The binder, an antibody Fv, covered a patch of the DUF2513 domain-containing protein from Herbaspirillum where helices meet short strands and a connecting loop. The patch mixed hydrophobic and aromatic side chains with an arginine and several acidic residues.

Target sequence: MKRDKALMGEILKQLASFGTLYGDVEKIQSALPGQVAPEVILHHLRLLYDRGLAAVDMHNFWRVTDQGYDALEAGGDLFSKHDAPPPGHRGIDN

Starting design: VH: QVQLVQSGAEVKKPGASVKVSCKAFGYTFDAHSIHWVRQAPGQGLEWVGWIMPLLGLTRYAQKFQGRVTMTRDTSISTAYMELSRLRSDDTAVYYCARIGGSKGKSGYLYWGQGTMVTVSS VL: DIQMTQSPSSVSASVGDRVTIACQASQSVGNYLNWYQQRPGKAPQLLIYKASSLQSGVPSRFSGSGSGTDFTLTINSLQPEDFATYYCQQDFGTSVTFGGGTKLEIK

Backbone model:
């Protein structure tokens, strides 16, 4: 499955719009324009995770990381100059 | 409709390994973690661990660390739990379970039918 | 790991009684506390999630309360089908722990 940069940005934006609540795939799907298959959303959530822009808990609820907010505040430029953060603090969150 | 279907009962000797499968139906497999819970005859429920299929992440209860391995095959929507160096006190029914889902709901709503693993000489 | 202490370990009661089962966590779990009913030979069934939310299809005579470390499951007007074992379970953080169970016997 190919990377859709616009979809990555839109997913991150929708997650941020949930405020302090986090989202699951169903909530993200409902918030996106059009009909995006759950598998496509999950693929792009994995890409956001790999870049340190999103995190997930053991219940599979997703949230925006601090780096994710930085990216959104910079006009949604997810790809400018930075590698993904080291993996040691990403992953399971509560 | 969400359903979890487990592999059949196993009889093993001490020192062997067992691998139990849990096939998922009725939802996007990568969207939810699979948890494993066991129950020895006449005893309470004991959490073994979970696997997150999307990322391949795992967590194990401390007492199983080093003896349990959880894996998945996304192409057939199946999770696995392998327990090695079996001993008689590993005799139990092993369940897979999934949480109820969205909007902050938690708790194991969906359970497999259970797999009896008997360890005897 | 967070330890879950459940009491009593067993209780005998009559049809129509009010039964209360307690669960205590070794540290705060917020409201990440679930309750299950298990009948002999069956998988557990979810009754209550998030301390006090009644799962769909569960009779309204079941209720949950508490937060932090102290939690209670209450069964009002006990029915014959409520003969079962009840478990509390925390799902705070990255690990899960069950209470030891409470066997409810109908007199």
């Amino acid at each position: 499955m190919k990377r859709d940069k616009a979809l990555m940005g839109e997913i991150l934006k929708q997650l941020a719009s949930f405020g302090t609540l986090y989202g699951d795939v169903e909530k993200i799907q409902s918030a996106l324009p059009g009909q995006v298959a759950p598998e496509v959303i999950l693929h792009h959530l994995r890409l956001l995770y790999d870049r340190g822009l999103a995190a997930v808990d053991m219940h599979n609820f997703w949230r925006v990381t601090d780096q994710g907010y930085d990216a959104l505040e910079a006009g949604g430029d997810l790809f400018s100059k930075h590698d993904a953060p080291p993996p040691g603090h990403r992953g399971i969150d509560n | 409709q969400v359903q979890l279907v487990q592999s059949g009962a196993e009889v093993k000797k001490p020192g062997a390994s067992v691998k139990v499968s849990c096939k998922a139906f009725g939802y996007t497999f990568d969207a939810h973690s699979i948890h494993w819970v066991r129950q020895a005859p006449g005893q309470g429920l004991e959490w073994v661990g979970w696997i997150m299929p999307l990322l391949g992440l795992t967590r194990y209860a401390q007492k199983f660390q080093g003896r349990v391995t959880m894996t998945r095959d996304t192409s057939i929507s199946t999770a696995y739990m392998e327990l090695s160096r079996l001993r008689s006190d590993d005799t139990a029914v092993y369940y897979c379970a999934r949480i109820g889902g969205s909007k902050g709901k938690s708790g194991y709503l969906y359970w497999g039918q259970g797999t009896m693993v008997t360890v005897s000489s | 790991d967070i330890q879950m202490t459940q009491s009593p370990s067993s209780v005998s009661a009559s049809v129509g009684d009010r039964v209360t089962i307690a669960c205590q966590a070794s540290q705060s779990v917020g409201n990440y506390l679930n309750w299950y009913q298990q009948r002999p030979g069956k998988a557990p069934q979810l009754l209550i999630y998030k301390a006090s939310s009644l799962q769909s299809g569960v009779p309204s005579r079941f209720s949950g309360s508490g937060s932090g470390t102290d939690f209670t499951l209450t069964i009002n007007s006990l029915q014959p089908e409520d003969f079962a074992t009840y478990y509390c379970q925390q799902d705070f953080g990255t690990s899960v722990t069950f209470g030891g169970g409470t066997k409810l016997e109908i007199k």

All structures and binding changes here were computed predictions, and none was measured. Numbering runs sequentially along each chain, without an antibody scheme. Binder residues are marked VH or VL, and unmarked residues belong to the target.

## Design 1: VH T28N and VL G93S

VH T28 in CDR-H1 rested against target P38 and E39, while VL G93 in CDR-L3 grazed M58 and N94. Changing them to asparagine and serine ranked lower than the start, which remained the working design. No reliable binding pose emerged, so neither substitution could be singled out.

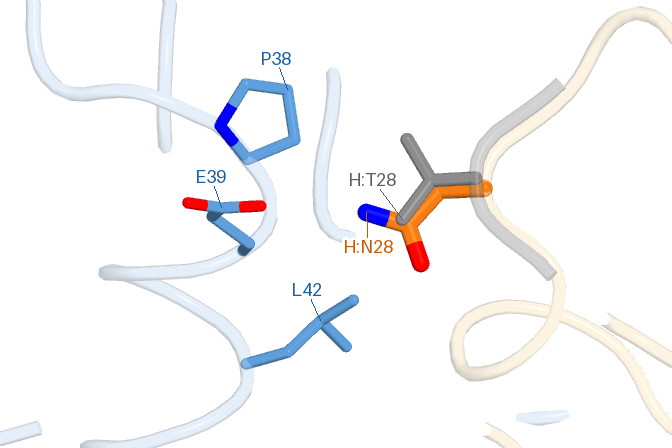
VH T28N near target P38, E39 and L42, with the old side chain gray, the new one orange and target residues blue. Throughout, dashed lines are the polar contacts of just the one model drawn; the text counts only contacts that most of the models share.

## Design 2: VH T28K and VH M52S

Lysine replaced VH T28 beside P38 and E39, and serine replaced VH M52, the CDR-H2 residue lying against V56. The pair was predicted to destabilize the complex and was dropped. The binding geometry was uncertain, though lost hydrophobic contact with V56 may have outweighed any attraction between lysine and E39.

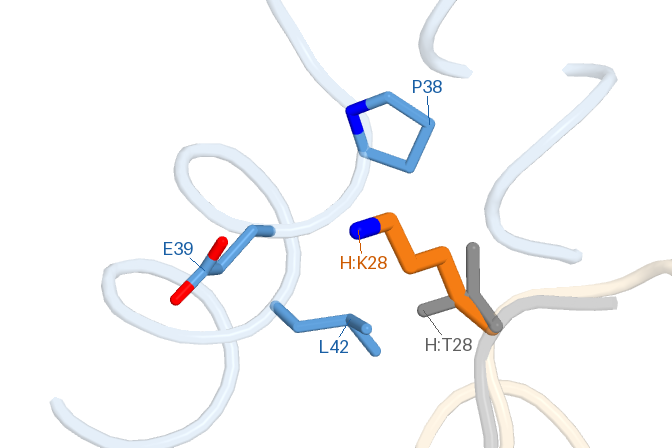
VH T28K beside target P38, E39 and L42.

## Design 3: VH L55D and VL Y32F

VH L55 in CDR-H2, which lay against R46 and Y49, became aspartate. VL Y32 in CDR-L1, only brushing Y22, became phenylalanine. This design ranked far below the start and could not be placed with confidence. Aspartate can pair with arginine, but it probably made a poor substitute for leucine's nonpolar surface. The missing tyrosine hydroxyl may also have mattered.

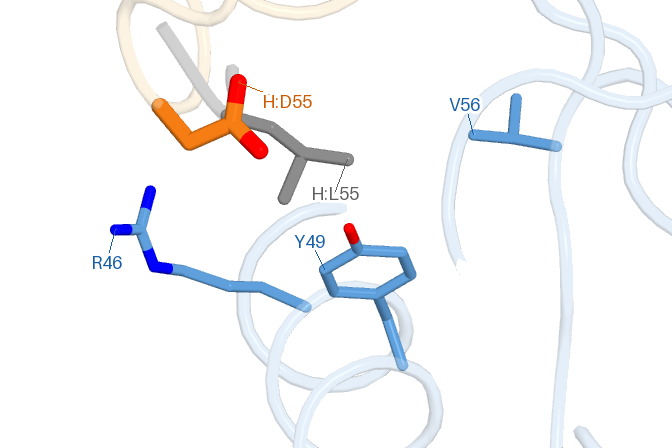
VH L55D laid onto the earlier design's pose, with target R46, Y49 and V56.

## Design 4: VL T94D

VL T94 in CDR-L3 made only glancing contact with M58 and I92. Aspartate here was predicted to stabilize the complex greatly, and this became the working design.

The new side chain merely skimmed M58. Nearby, the hydrogen bond from VL D91 to H59 switched to one involving the backbone, while VH T28 lost contact with E39. These small changes did not explain so large a gain, although an electrostatic effect or a change in loop conformation was possible.

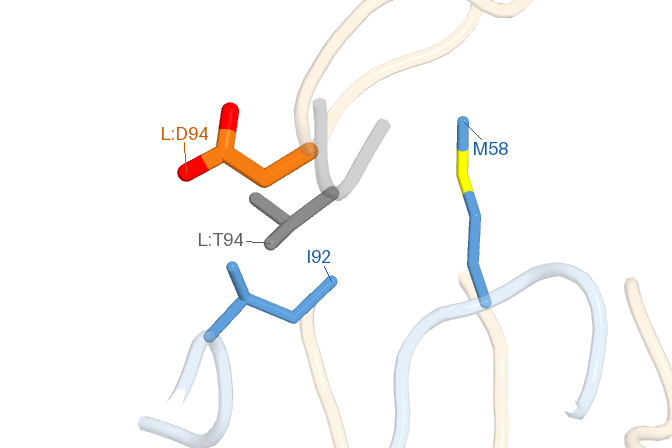
VL T94D with target M58 and I92.

## Design 5: VH H32E and VH S33Q

In CDR-H1, glutamate replaced VH H32, which just reached N60, and glutamine replaced VH S33, which hydrogen-bonded to N60. The result ranked far lower than the working design and gave no trustworthy pose. Glutamine may have been too long for the close polar fit that serine made, and glutamate may have been repelled by target D24 and E26.

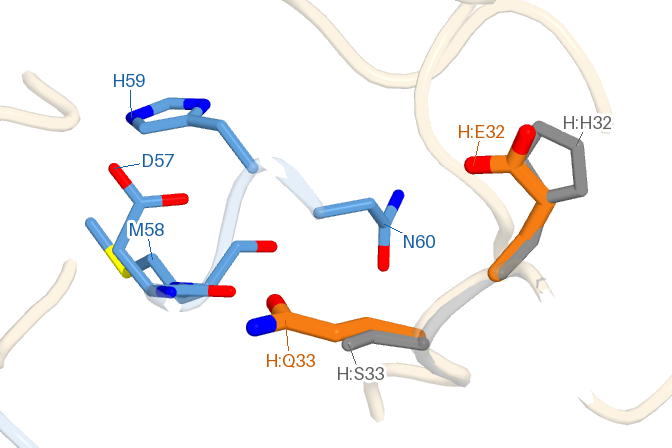
VH S33Q and VH H32E overlaid on the earlier design's pose, with target D57, M58, H59 and N60.

## Design 6: VH L54Q

VH L54 in CDR-H2 nestled among L42, R46 and W62. Substituting glutamine was predicted to destabilize the complex severely, so leucine stayed. The new contacts could not be assigned reliably, but this lone substitution suggested that a polar amide suited that largely nonpolar site poorly.

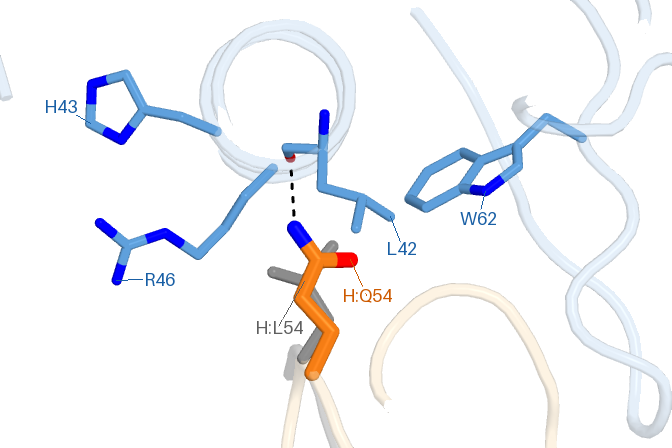
VH L54Q among target L42, H43, R46 and W62.

## Design 7: VH M52W

Tryptophan was tried in place of VH M52, which contacted V56. It ranked far lower and was not kept. The indole reached V56, N60 and W62, and VH H32 gained packing and a hydrogen bond with N60. A broader interface was therefore no guarantee of a better one: the rigid ring may have crowded a space suited to a smaller side chain.

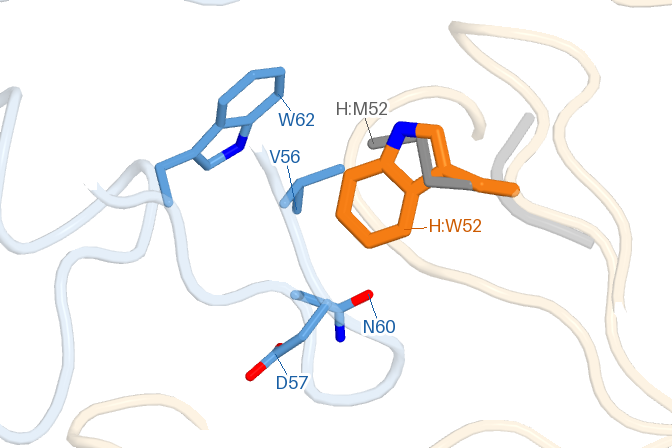
VH M52W with target V56, D57, N60 and W62.

## Design 8: VH H32Y and VH L57R

VH H32, in marginal contact with N60, became tyrosine, and VH L57, which leaned on Y49 from CDR-H2, became arginine. Together they ranked higher, and both joined VL T94D in the working design.

The binder shifted on the target. VH Y32 lay against D24 and hydrogen-bonded to D24 and E26, while VH R57 met target D93. VH T28 gained contacts with E39 and L42, including a hydrogen bond to E39. In exchange, VH A31 left L42, VH L54 left R46, and VH S102 lost its bond to E26. Both new side chains plausibly suited their acidic partners, so the credit could not be divided.

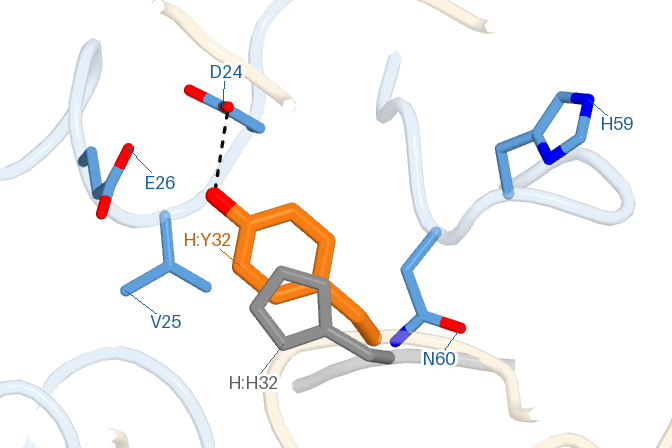
VH H32Y with target D24, V25, E26, H59 and N60.

## Design 9: VH G101F and VH S106M

Two small CDR-H3 residues were enlarged: VH G101, which lightly touched D24 and F61, and VH S106, which sat against H59. The prediction was a strongly destabilized complex, with no dependable pose, and neither change was kept. The loop may have lacked room for the bulk, or needed glycine's backbone freedom.

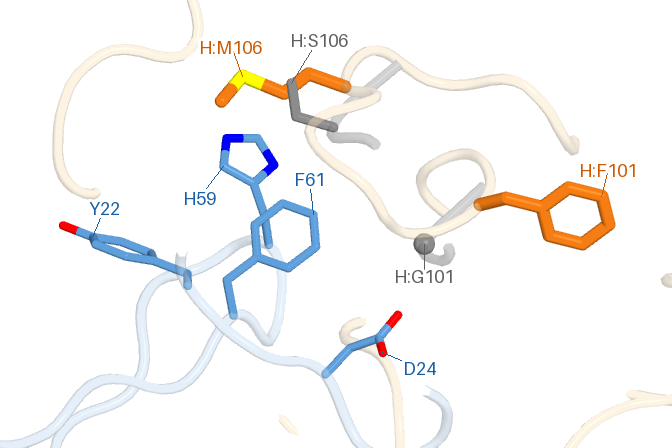
VH S106M and VH G101F near target Y22, D24, H59 and F61.

## Design 10: VL D94S

Serine replaced VL D94, whose only target contact was a faint one with M58. The ranking fell sharply, so aspartate stayed. Serine had no lasting contact with the target, VH A31 regained L42, and VH S102 moved its hydrogen bond from D24 to E26. Aspartate had now outranked both threonine and serine, which pointed to a role for its carboxylate that direct contacts did not reveal.

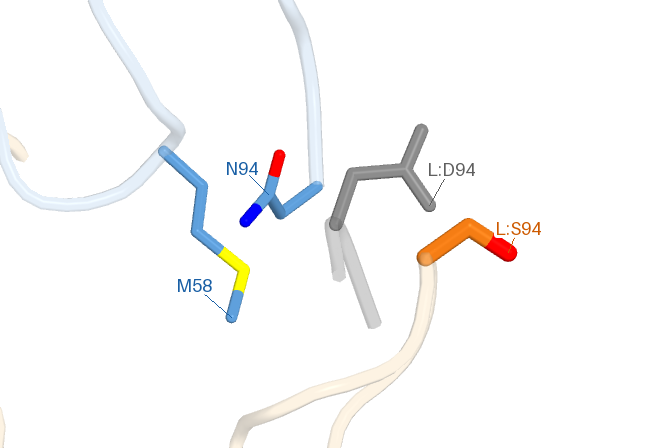
VL D94S with target M58 and N94.

## Design 11: VH R57S

VH R57, resting on target D93, was shortened to serine. This ranked far below the working design and was discarded. Serine made no steady contact, the binder shifted, and VH T28 lost P38 and E39, although VH A31 recovered L42. The position probably needed a side chain long enough to reach the target.

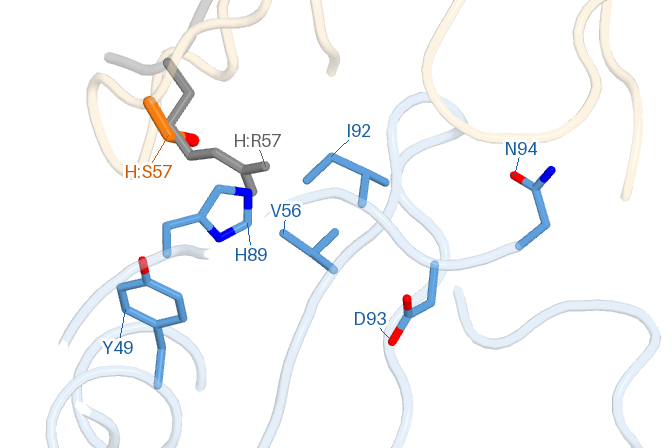
VH R57S with target Y49, V56, H89, I92, D93 and N94.

## Design 12: VH L55F and VH T58H

In CDR-H2, phenylalanine replaced VH L55 against R46 and Y49, and histidine replaced VH T58, which had no consistent target contact. A large destabilization was predicted, leaving the working design unchanged.

VH F55 kept both partners and added V56 and W62, while VH H58 stayed out of contact. VH L54 lost L42 as VH A31 gained it. The larger ring may have disturbed its neighbor's packing, though an indirect effect of the histidine could not be excluded.

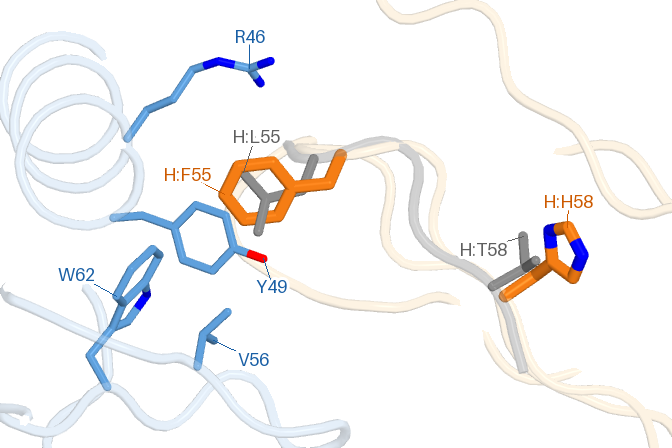
VH L55F and VH T58H with target R46, Y49, V56 and W62.

## Design 13: VH S106D

VH S106, lying against H59, became aspartate. The design ranked lower, and serine was retained. Aspartate still touched H59, so the contacts offered no explanation. One possibility was the cost of partly burying a charge.

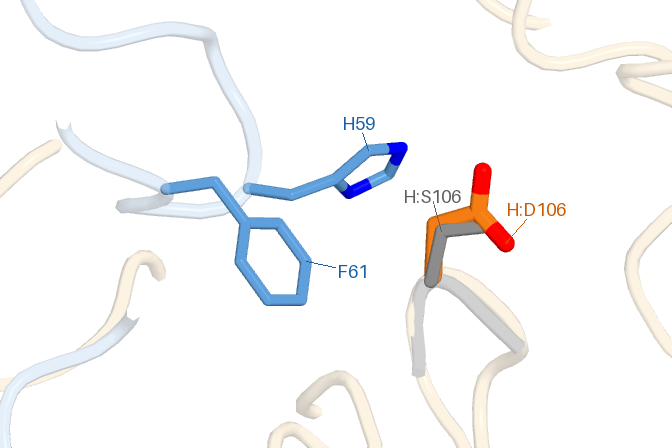
VH S106D beside target H59 and F61.

## Design 14: VH M52I and VH R57L

Isoleucine replaced VH M52 at V56, and VH R57, next to target D93, returned to leucine. The combination was predicted to stabilize the complex and became the working design.

The pose moved again. VH I52 held on to V56, while VH L57 only brushed Y49. VH A31 regained L42, VH L54 regained R46, and VH Y32 settled against N60, at the expense of hydrogen bonds from VH T28 to E39 and VH A31 to N60. Compact, branched isoleucine may have let the hydrophobic surfaces fit better, but neither substitution was tested alone.

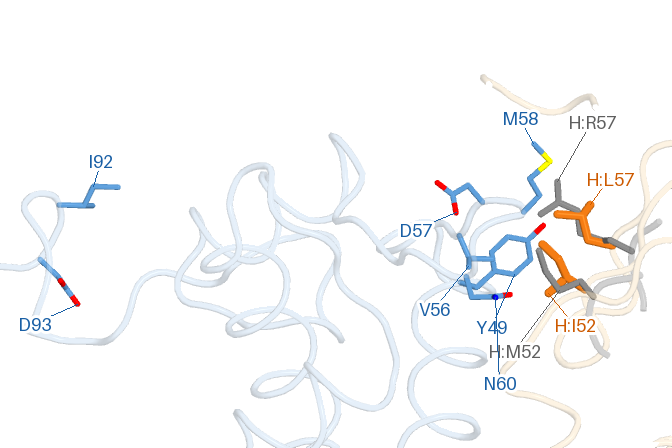
VH M52I and VH R57L with target residues including Y49, V56, N60 and D93.

## Design 15: VH T28N and VH I52N

Asparagine replaced both VH T28, now only loosely touching P38, E39 and L42, and VH I52, the partner of V56. The pair ranked far lower and was set aside. VH N28 rested on L42, but VH N52 scarcely reached V56 and N60. Added hydrogen bonds from VH A31 and VH Y32 did not compensate. Weaker packing at V56 was a likely cause, although VH T28N had also appeared in an earlier lower-ranked pair.

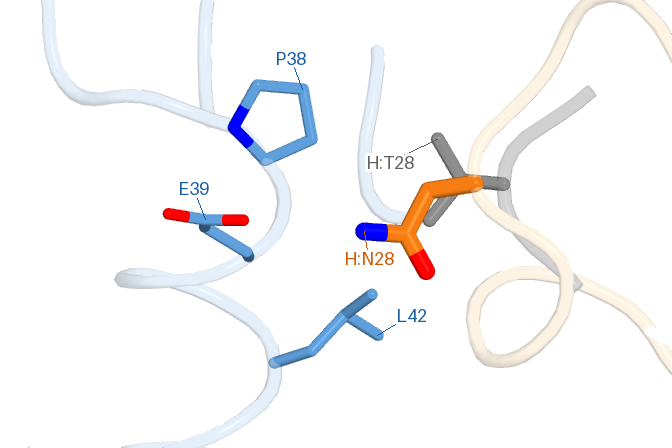
VH T28N with target P38, E39 and L42.

## Design 16: VH D30F and VL G93W

Aromatic rings replaced VH D30 in CDR-H1, which grazed L42, and VL G93, which grazed M58. They were predicted to destabilize the complex substantially and were not carried forward. VH F30 pressed against L42, whereas VL W93 made only slight contact with M58 and H59. The contacts left the drop unexplained, though replacing glycine may have strained CDR-L3.

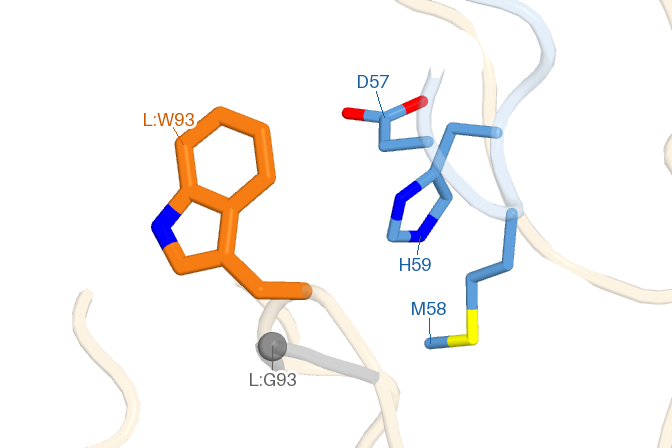
VL G93W near target D57, M58 and H59.

## Design 17: VH A31S and VH L54Y

VH A31, against L42, became serine, and VH L54, among L42, R46 and W62, became tyrosine. This ranked far lower than the working design. VH S31 only skimmed V25, L42 and N60. VH Y54 kept L42 and R46 but lost W62, and VH I52 came away from V56. Added bulk and polarity probably disrupted the hydrophobic cluster, with each substitution's share unknown.

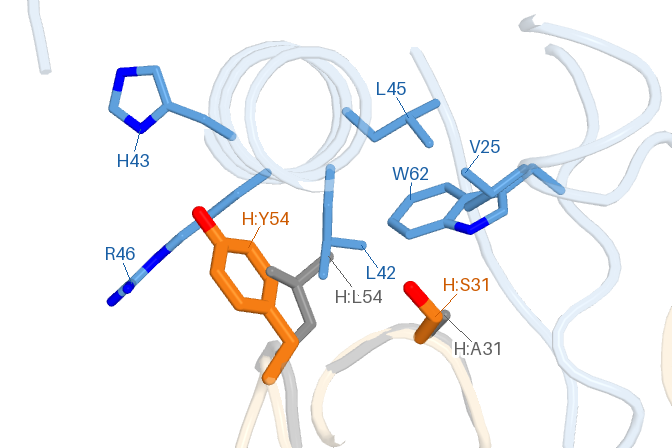
VH L54Y and VH A31S with target residues including V25, L42, R46 and W62.

## The overall best and what the target favored

Design 14 was the best overall. It carried VH H32Y, VH M52I and VL T94D, ranked far above the start, and had a confidently predicted interface.

Final design: VH: QVQLVQSGAEVKKPGASVKVSCKAFGYTFDAYSIHWVRQAPGQGLEWVGWIIPLLGLTRYAQKFQGRVTMTRDTSISTAYMELSRLRSDDTAVYYCARIGGSKGKSGYLYWGQGTMVTVSS VL: DIQMTQSPSSVSASVGDRVTIACQASQSVGNYLNWYQQRPGKAPQLLIYKASSLQSGVPSRFSGSGSGTDFTLTINSLQPEDFATYYCQQDFGDSVTFGGGTKLEIK

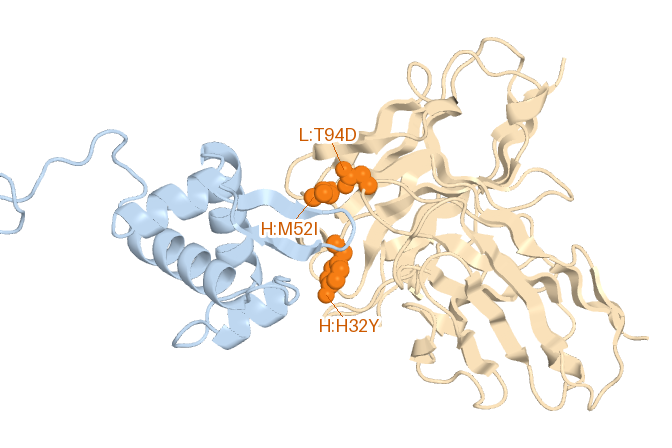
The whole final complex, with the target pale blue, the binder pale orange and side chains differing from the start as orange spheres.

The predictions favored medium-sized aliphatic residues in CDR-H2: VH I52 on V56, VH L54 among L42, R46 and W62, and VH L55 on R46 and Y49. Target M58 was held by VH H35, VH W50 and VL V96, and H59 by VH I99, VL Y32 and VL D91. Small VH A31 met L42, aromatic VH Y32 met N60, and hydrogen bonds linked VH S33 to M58 and N60, VH S102 to E26, and the VH K103 backbone to D24. Aspartate was preferred at VL 94 despite little contact, and the leading designs had leucine or arginine at VH 57.

The predictions argued against polar or aromatic replacements at VH 52, 54 and 55, serine at VH 57, aspartate at VH 106, and extra bulk at VH 33, VH 101 and VL 93, although several of these warnings rested on paired substitutions. Side chains that matched the size and polarity of their site appeared to count for more than extra contacts.